# Designing a nanobody against a response regulator receiver protein

The target is a response regulator receiver protein from Rhodobacterales, possibly a single domain of it: MTQPAGDILVLEDDITLGQLLCNMIRMYRLGDPYLSLSEVDACQMLRERDFKLCFLGLRLRSGVCKRAVAEADARMVPTLLMVDSEGLEELVPPPRRGLVLQMPAREEVIRAAAVTLLEQNAAD

The starting nanobody, numbered sequentially like the target, is: QVQLQESGGGLVQAGGSLRLSCAASGGISNLVTLAWFRQAPGKAREFAAGINTIEGTTDYEDSVKGRFTISRDNAKNTMYLQMNSLKPEDTAVYYCAASQVLSDSLPPRGIPMDYWGKGTQVTVSS

The predicted pose of the binder on its target:
């Protein structure tokens, strides 16, 4: 009857936003959230686990997370790349499987984007 | 690679109608902002109409508002531009464009486009 929910990575160093995203993931039963506060940790987790979706903050206090985006793309993990208005001008290739969401956004928009990615990539 | 292909252009008399289509093919991308741009002879390419596939939000340049309607068919991965009450100043090459960028605060015209079609000519005669 019950199927494993599957793992979802969240890379975000804003603790409040990271926890809100993890709570949303749990509340809507999208999967099991794993929060990383650094790009190094996120890349390590991507190498160690099979994620069905990742939420990646492009710009952390430590810099632009080019390596995490590349790691997710190499593993074909559907990616919701979160950017601020300035991040739209960053020269990072968009994820091959995913979309770029300009933050801030209403929770319902974030959820709709995540659900869209889960649905569009589930068969593969 | 994702490829965008326009069709439906042609010659039409003023007051007439045309329907442009844009089909996406190639690699699968999550294209969430779709738009039509146009370039009249000797002018810069300009935004005409756009749509957000997540919320269904549409955006129209003032000169086409009420005359042009953008729509999409998710099942066929196709976007349309219905152009009614055409005027000679609508004469242009029309390009479809698409982006993986979604914004809750910017209208479709403000979204940078990742992919562009090769264009289709629309000529409106007097």
């Amino acid at each position: 009857m019950t199927q494993p929910a599957g793992d979802i990575l969240v890379l975000e160093d804003d603790i409040t936003l990271g926890q809100l995203l993890c709570n949303m993931i749990r509340m809507y039963r999208l999967g099991d959230p794993y929060l990383s506060l650094s790009e190094v940790d996120a890349c390590q987790m991507l190498r160690e686990r099979d994620f069905k979706l990742c939420f990646l903050g492009l710009r952390l206090r430590s810099g632009v997370c080019k390596r995490a985006v590349a790691e997710a793309d190499a593993r074909m993990v559907p990616t919701l790349l979160m950017v601020d208005s300035e991040g739209l001008e960053e020269l990072v290739p968009p994820p091959r499987r995913g979309l770029v969401l300009q933050m801030p956004a209403r929770e319902e928009v974030i959820r709709a984007a995540a659900v869209t990615l889960l649905e569009q990539n589930a068969a593969d | 690679q994702v490829q965008l292909q326009e069709s439906g252009g042609g010659l039409v008399q003023a007051g007439g109608s045309l329907r442009l289509s844009c089909a996406a093919s190639g690699g699968i991308s999550n294209l969430v902002t779709l738009a039509w741009f146009r370039q009249a002879p000797g002018k810069a390419r300009e935004f005409a109409a756009g749509i957000n596939t997540i919320e269904g939000t549409t955006d129209y340049e003032d000169s086409v508002k009420g005359r042009f309607t953008i729509s999409r068919d998710n099942a066929k991965n196709t976007m349309y531009l219905q152009m009614n009450s055409l005027k000679p100043e609508d004469t242009a090459v029309y390009y479809c464009a698409a982006s993986q960028v979604l914004s809750d605060s910017l209208p479709p015209r403000g979204i940078p486009m990742d992919y562009w079609g090769k264009g289709t000519q629309v000529t409106v005669s007097s």

All structures and outcomes here are computed, so the verdicts describe predicted interface quality and rest on no experiment.

What happens when Asn30His + Val32Trp puts two rings into the binder's CDR1 loop? The predicted effect is negative, and the starting design remains the parent. Where Val32 touched only target Leu99, tryptophan also reaches Gly98, Thr116, Leu117 and Gln120. His30, however, gives up asparagine's hydrogen bond to target Gln120 and its packing against Leu117, a loss that may outweigh the tryptophan's reach.

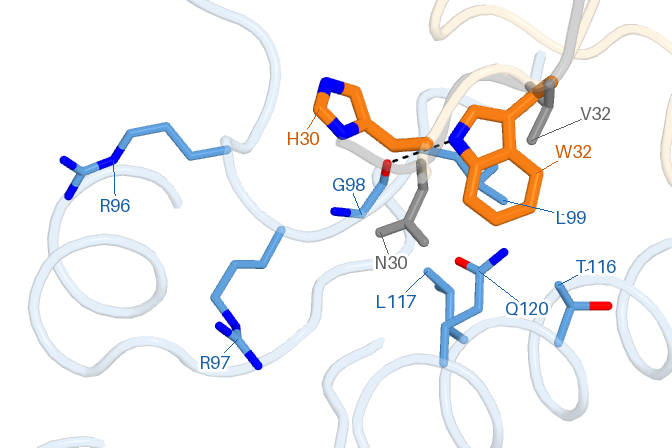
Asn30His + Val32Trp is shown with old side chains in gray, new ones in orange and target residues, including Gly98, Leu117 and Gln120, in blue. Only one of the repeated predictions is pictured each time, with dashes for its possible hydrogen bonds; the text follows the consensus of the predictions, so the two can differ.

How does Ile54Leu + Gln100Gly + Leu102Ser + Leu106Thr fare? It comes out far behind in the prediction, with no reliable placement on the target. In the parent, CDR3 residues Gln100 and Leu102 pair backbone to backbone with a target strand, while packing against target Pro94 and Leu101 respectively. Flexible glycine and small, polar serine plausibly loosen this pairing, though the trial isolates neither.

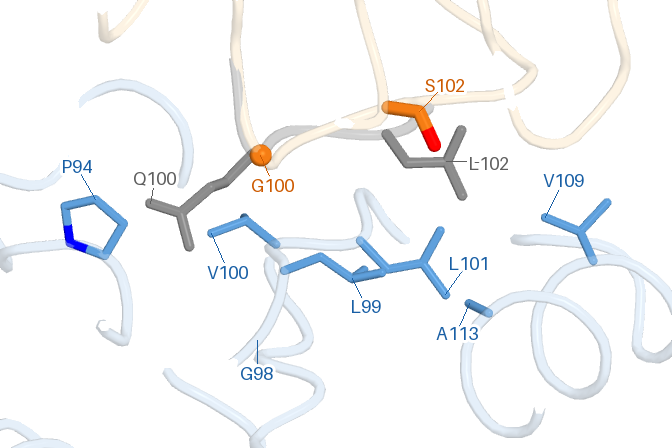
Gln100Gly + Leu102Ser is laid onto the parent's pose beside target Pro94, Val100 and Leu101.

What about Ser103Ile + Asp104Asn, further along CDR3? The predicted effect is strongly negative, and again the binder cannot be placed with confidence. The parent's Ser103 hydrogen bonds to target Gln102, and its Asp104 forms a salt bridge with target Arg106. Isoleucine has no hydroxyl and asparagine no charge, so either loss could be responsible.

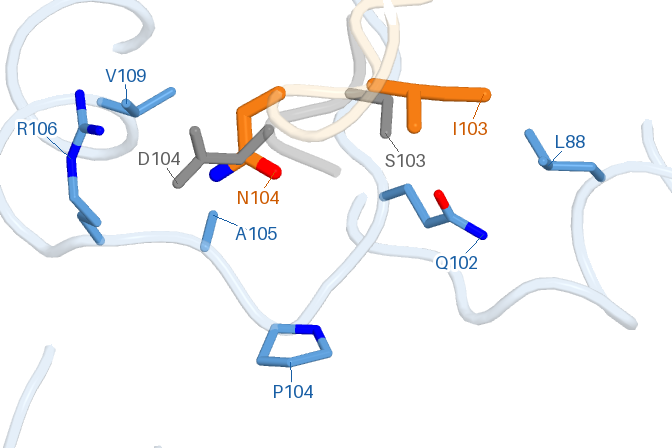
Ser103Ile + Asp104Asn appears with target Gln102, Ala105 and Arg106.

Where does Glu55Tyr + Val101Leu + Leu102Glu + Ser105Asp lead? The prediction puts it far behind, in a different pose. Binder position 55, in CDR2, loses its salt bridge to target Arg106, and Leu101 shifts onto target Leu99, Leu101 and Ala113. The new Glu102 loses the backbone bond to target Gln102 and lies near target Glu89, where like charges probably repel.

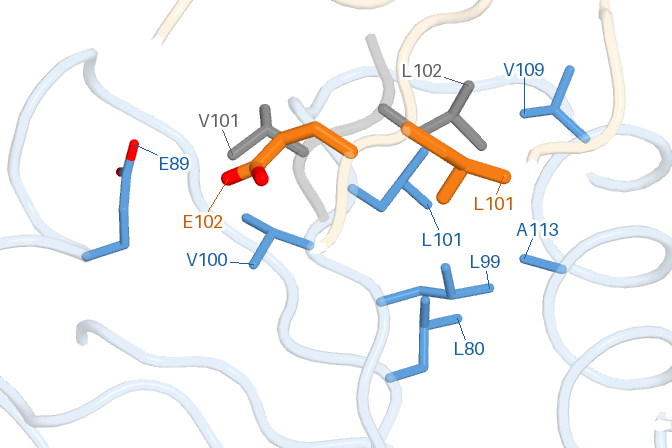
Val101Leu + Leu102Glu is drawn among target Glu89, Leu99, Val100 and Leu101.

What does Asn30Thr + Val101Tyr do? It comes out ahead in the prediction and becomes the parent. Thr30 keeps the hydrogen bond to target Gln120 and now packs against it too, as suits a side chain with both a hydroxyl and a methyl group. Tyr101 covers target Leu88 and Val100 as valine did, while binder Ile28 gains contact with target Arg97. Either change could account for the improvement.

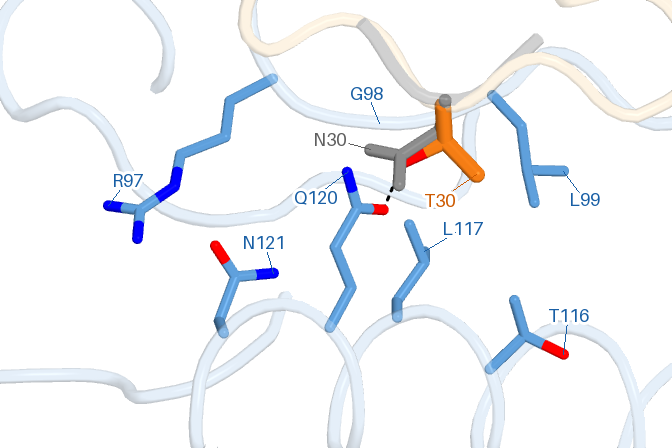
Asn30Thr is shown beside target Gly98, Leu117 and Gln120.

How does this parent respond to Ile54Gly + Asp104Gly? The predicted effect is strongly negative, leaving no trustworthy pose. Glycine removes both the side chain that rested on target Ala112 and Thr116 and the carboxylate that held target Arg106. Two separate footholds probably disappear together.

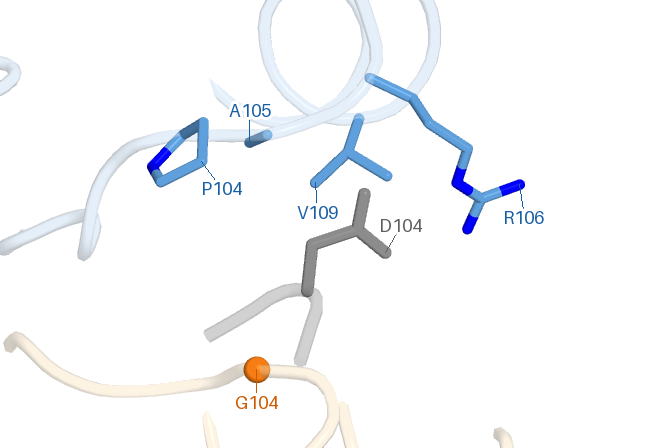
Asp104Gly is laid onto the parent's pose near target Ala105, Arg106 and Val109.

What if Asp104Asn + Ser105Asp moves the negative charge one residue along? This design falls far behind in the prediction. Asn104 retains only its packing against target Ala105, losing Arg106 and Val109, and Asp105 merely grazes target Gln102, as serine did. The charge seems useful only where it can reach the arginine.

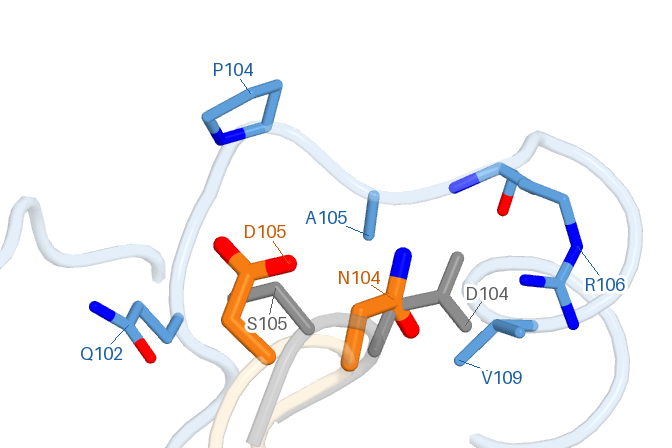
Asp104Asn + Ser105Asp appears beside target Gln102, Ala105 and Arg106.

What comes of Ile28Asp + Ile54Tyr + Tyr101Lys + Leu106Phe? The predicted effect is large and negative. Lys101 and Phe106 reach target Glu89 and Glu86 respectively, but Asp28 loses target Met76, and Tyr54 leaves target Ala112 and Thr116 for Val109. The binder's unchanged Thr30 and Gln100 also lose packing, which suggests a disturbance across the interface.

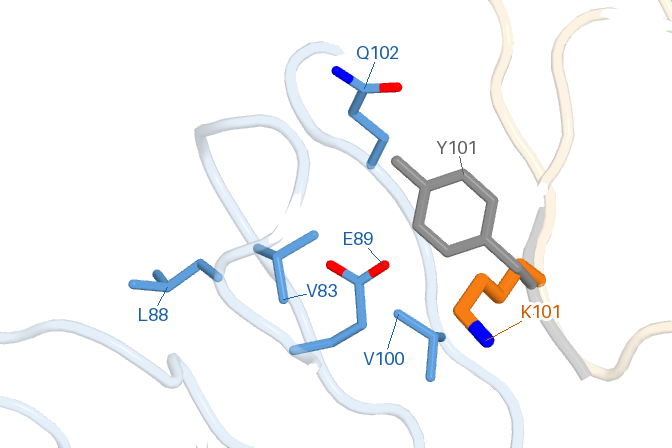
Tyr101Lys is drawn with target Leu88, Glu89 and Val100.

How does Thr30Asn + Tyr101Val + Asp104Glu + Ser105Lys compare? It comes out far behind in the prediction. The first two changes undo the earlier gain, and Asn30 here makes no hydrogen bond to target Gln120. Glu104 keeps the salt bridge to target Arg106 but loses Ala105. Lys105 only brushes the target, although a positive charge in this region may be unwelcome.

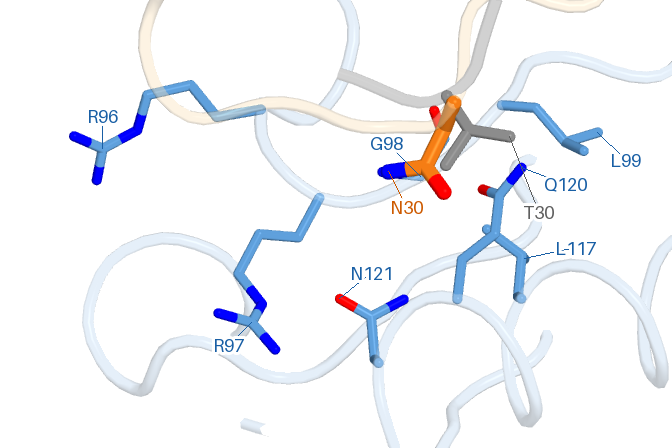
Thr30Asn is shown near target Gly98, Leu117 and Gln120.

And Ile28Thr + Ser29Ala + Leu102Ile + Asp104Glu? The predicted effect is positive, and all four changes pass into the new parent. Thr28 keeps its packing against target Met76 and Arg97, and both it and the backbone of Ala29 gain hydrogen bonds to the backbone of target Arg96. Ile102 and Glu104 preserve their predecessors' contacts, while binder Ile54 loses target Thr116. The CDR1 bonds are a plausible but unisolated cause. Glutamate is evidently tolerated at 104, so it is unlikely to explain the previous trial alone.

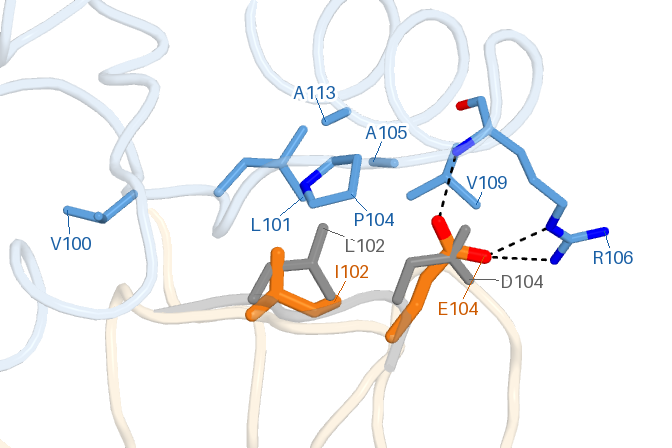
Leu102Ile + Asp104Glu appears with target Leu101, Arg106 and Val109.

What follows from Thr28Arg + Tyr101Phe? The prediction is about level, so the parent stays. Arg28 trades target Met76 and Arg96 for a hydrogen bond to Asn121 and a salt bridge with Asp124, but sits near the like charge of target Arg97. Phe101 still covers target Val100 and adds Gln102. Gains and losses may cancel.

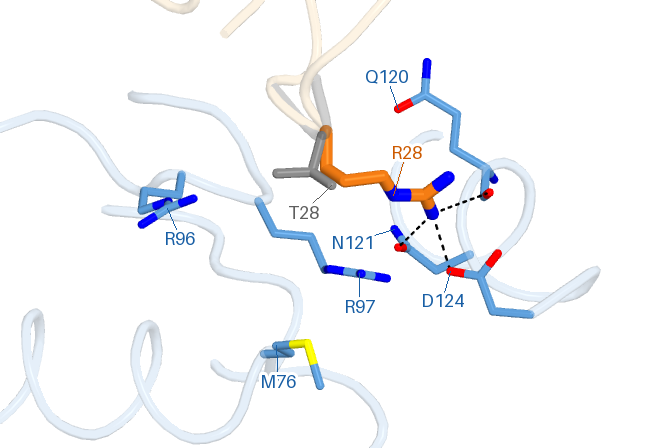
Thr28Arg is drawn among target Arg97, Asn121 and Asp124.

Which way does Thr28His + Ala29Asn + Ile54Phe + Leu106Ser go? It comes out behind in the prediction. Both hydrogen bonds to target Arg96 vanish, and binder Thr30 loses its bonds to target Gly98 and Gln120. Phe54 adds contact with target Ala113, apparently too little to offset a loosened CDR1.

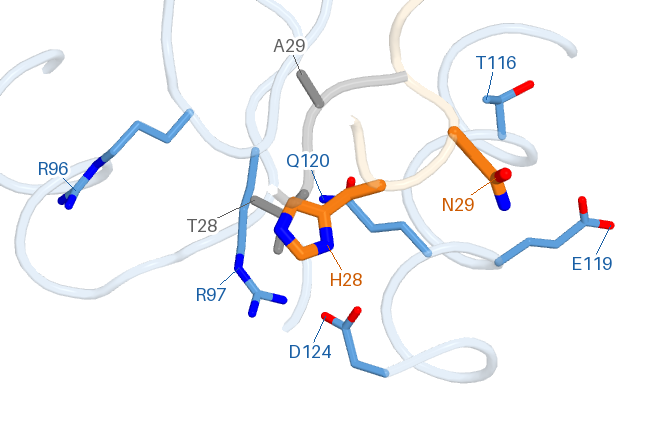
Thr28His + Ala29Asn is shown near target Arg96, Arg97 and Gln120, with the parent laid onto the new pose.

What is the result of Thr28Asn + Gln100Ala? Its predicted effect is negative. Asn28 still lies against target Met76 and Arg97 but no longer bonds to Arg96. Ala100 keeps the strand pairing, yet lacks the amide that reached the backbone of target Pro95 and Gly98. Since packing at both positions survives, the missing hydrogen bonds are the likely cost.

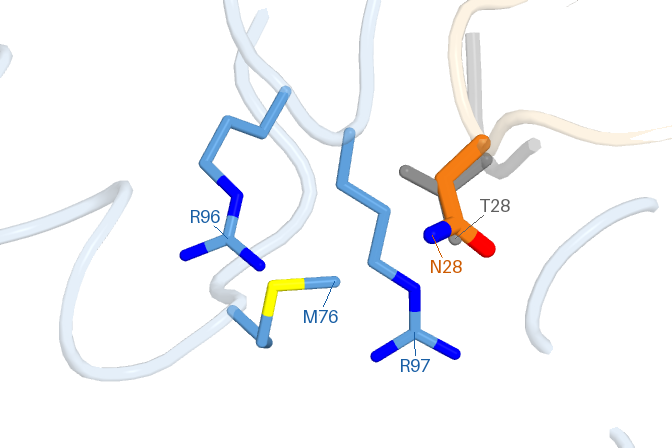
Thr28Asn appears beside target Met76, Arg96 and Arg97.

How does CDR3 take Ile102Val + Ser103Pro + Ser105Ala + Leu106Phe? The prediction places this design far behind. Binder positions 102, 103 and 105 all lose their hydrogen bonds to target Gln102, and CDR1 sheds contacts as well. Neither proline nor alanine can supply serine's hydroxyl, and proline may also distort the end of the paired strand.

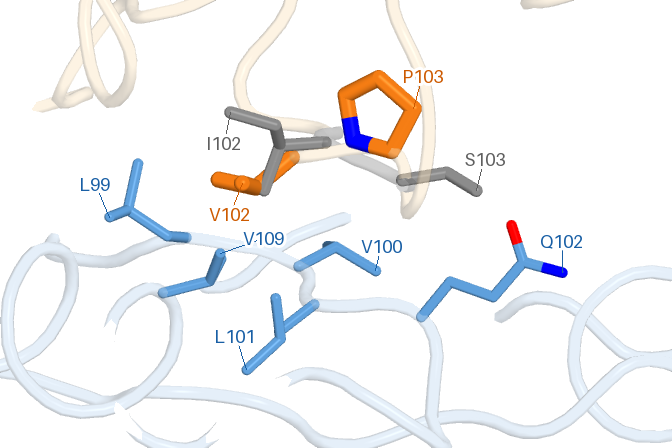
Ile102Val + Ser103Pro is drawn along target Val100, Leu101 and Gln102.

What does Thr30Ile + Tyr101Arg + Ser103Thr + Ser105Asp bring? The predicted effect is strongly negative. Arg101 gains a salt bridge with target Glu89, and Thr103 preserves the bond to target Gln102. However, Ile30 has no hydroxyl for target Gln120, and Asp105 loses serine's bond to target Gln102. These losses may matter more than the added charge pair.

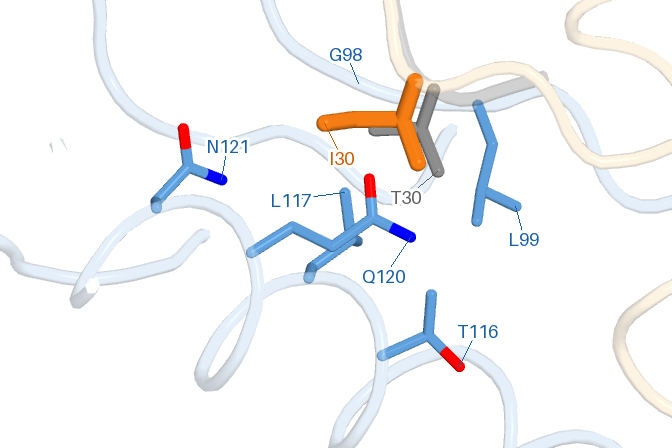
Thr30Ile is shown with target Gly98, Leu117 and Gln120.

The best design overall carries Ile28Thr + Ser29Ala + Asn30Thr + Val101Tyr + Leu102Ile + Asp104Glu. It comes out far ahead of the start in the prediction, with a confidently modelled interface.

Its sequence is: QVQLQESGGGLVQAGGSLRLSCAASGGTATLVTLAWFRQAPGKAREFAAGINTIEGTTDYEDSVKGRFTISRDNAKNTMYLQMNSLKPEDTAVYYCAASQYISESLPPRGIPMDYWGKGTQVTVSS

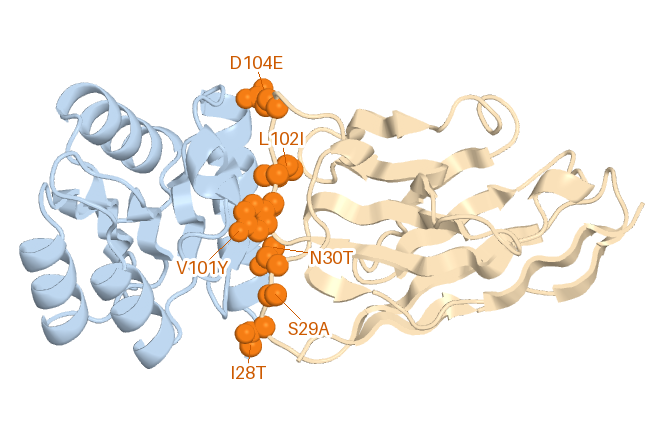
The final complex shows the target in pale blue, the binder in pale orange and the side chains that differ from the start as orange spheres.

Against this target, the predictions favor a CDR3 whose backbone pairs with the strand at target Val100 and Gln102. On the binder, that goes with glutamine at 100 for extra hydrogen bonds, an aromatic ring at 101, leucine or isoleucine at 102, and serines at 103 and 105 facing target Gln102. An acid at binder 104, either aspartate or glutamate, joins Glu55 in holding target Arg106, while binder Ile54 rests on target Ala112.

In CDR1, the predictions favor compact residues. Thr28 and Ala29 bond to the backbone of target Arg96, Thr30 combines packing with bonds to target Gly98 and Gln120, and Val32 covers target Leu99. They disfavor designs that remove the acid at binder 104, put glycine, proline or charge into 100 to 103, place a charge at 105, or sacrifice the CDR1 hydrogen bonds. Because every trial combines changes, these preferences for individual positions remain inferences.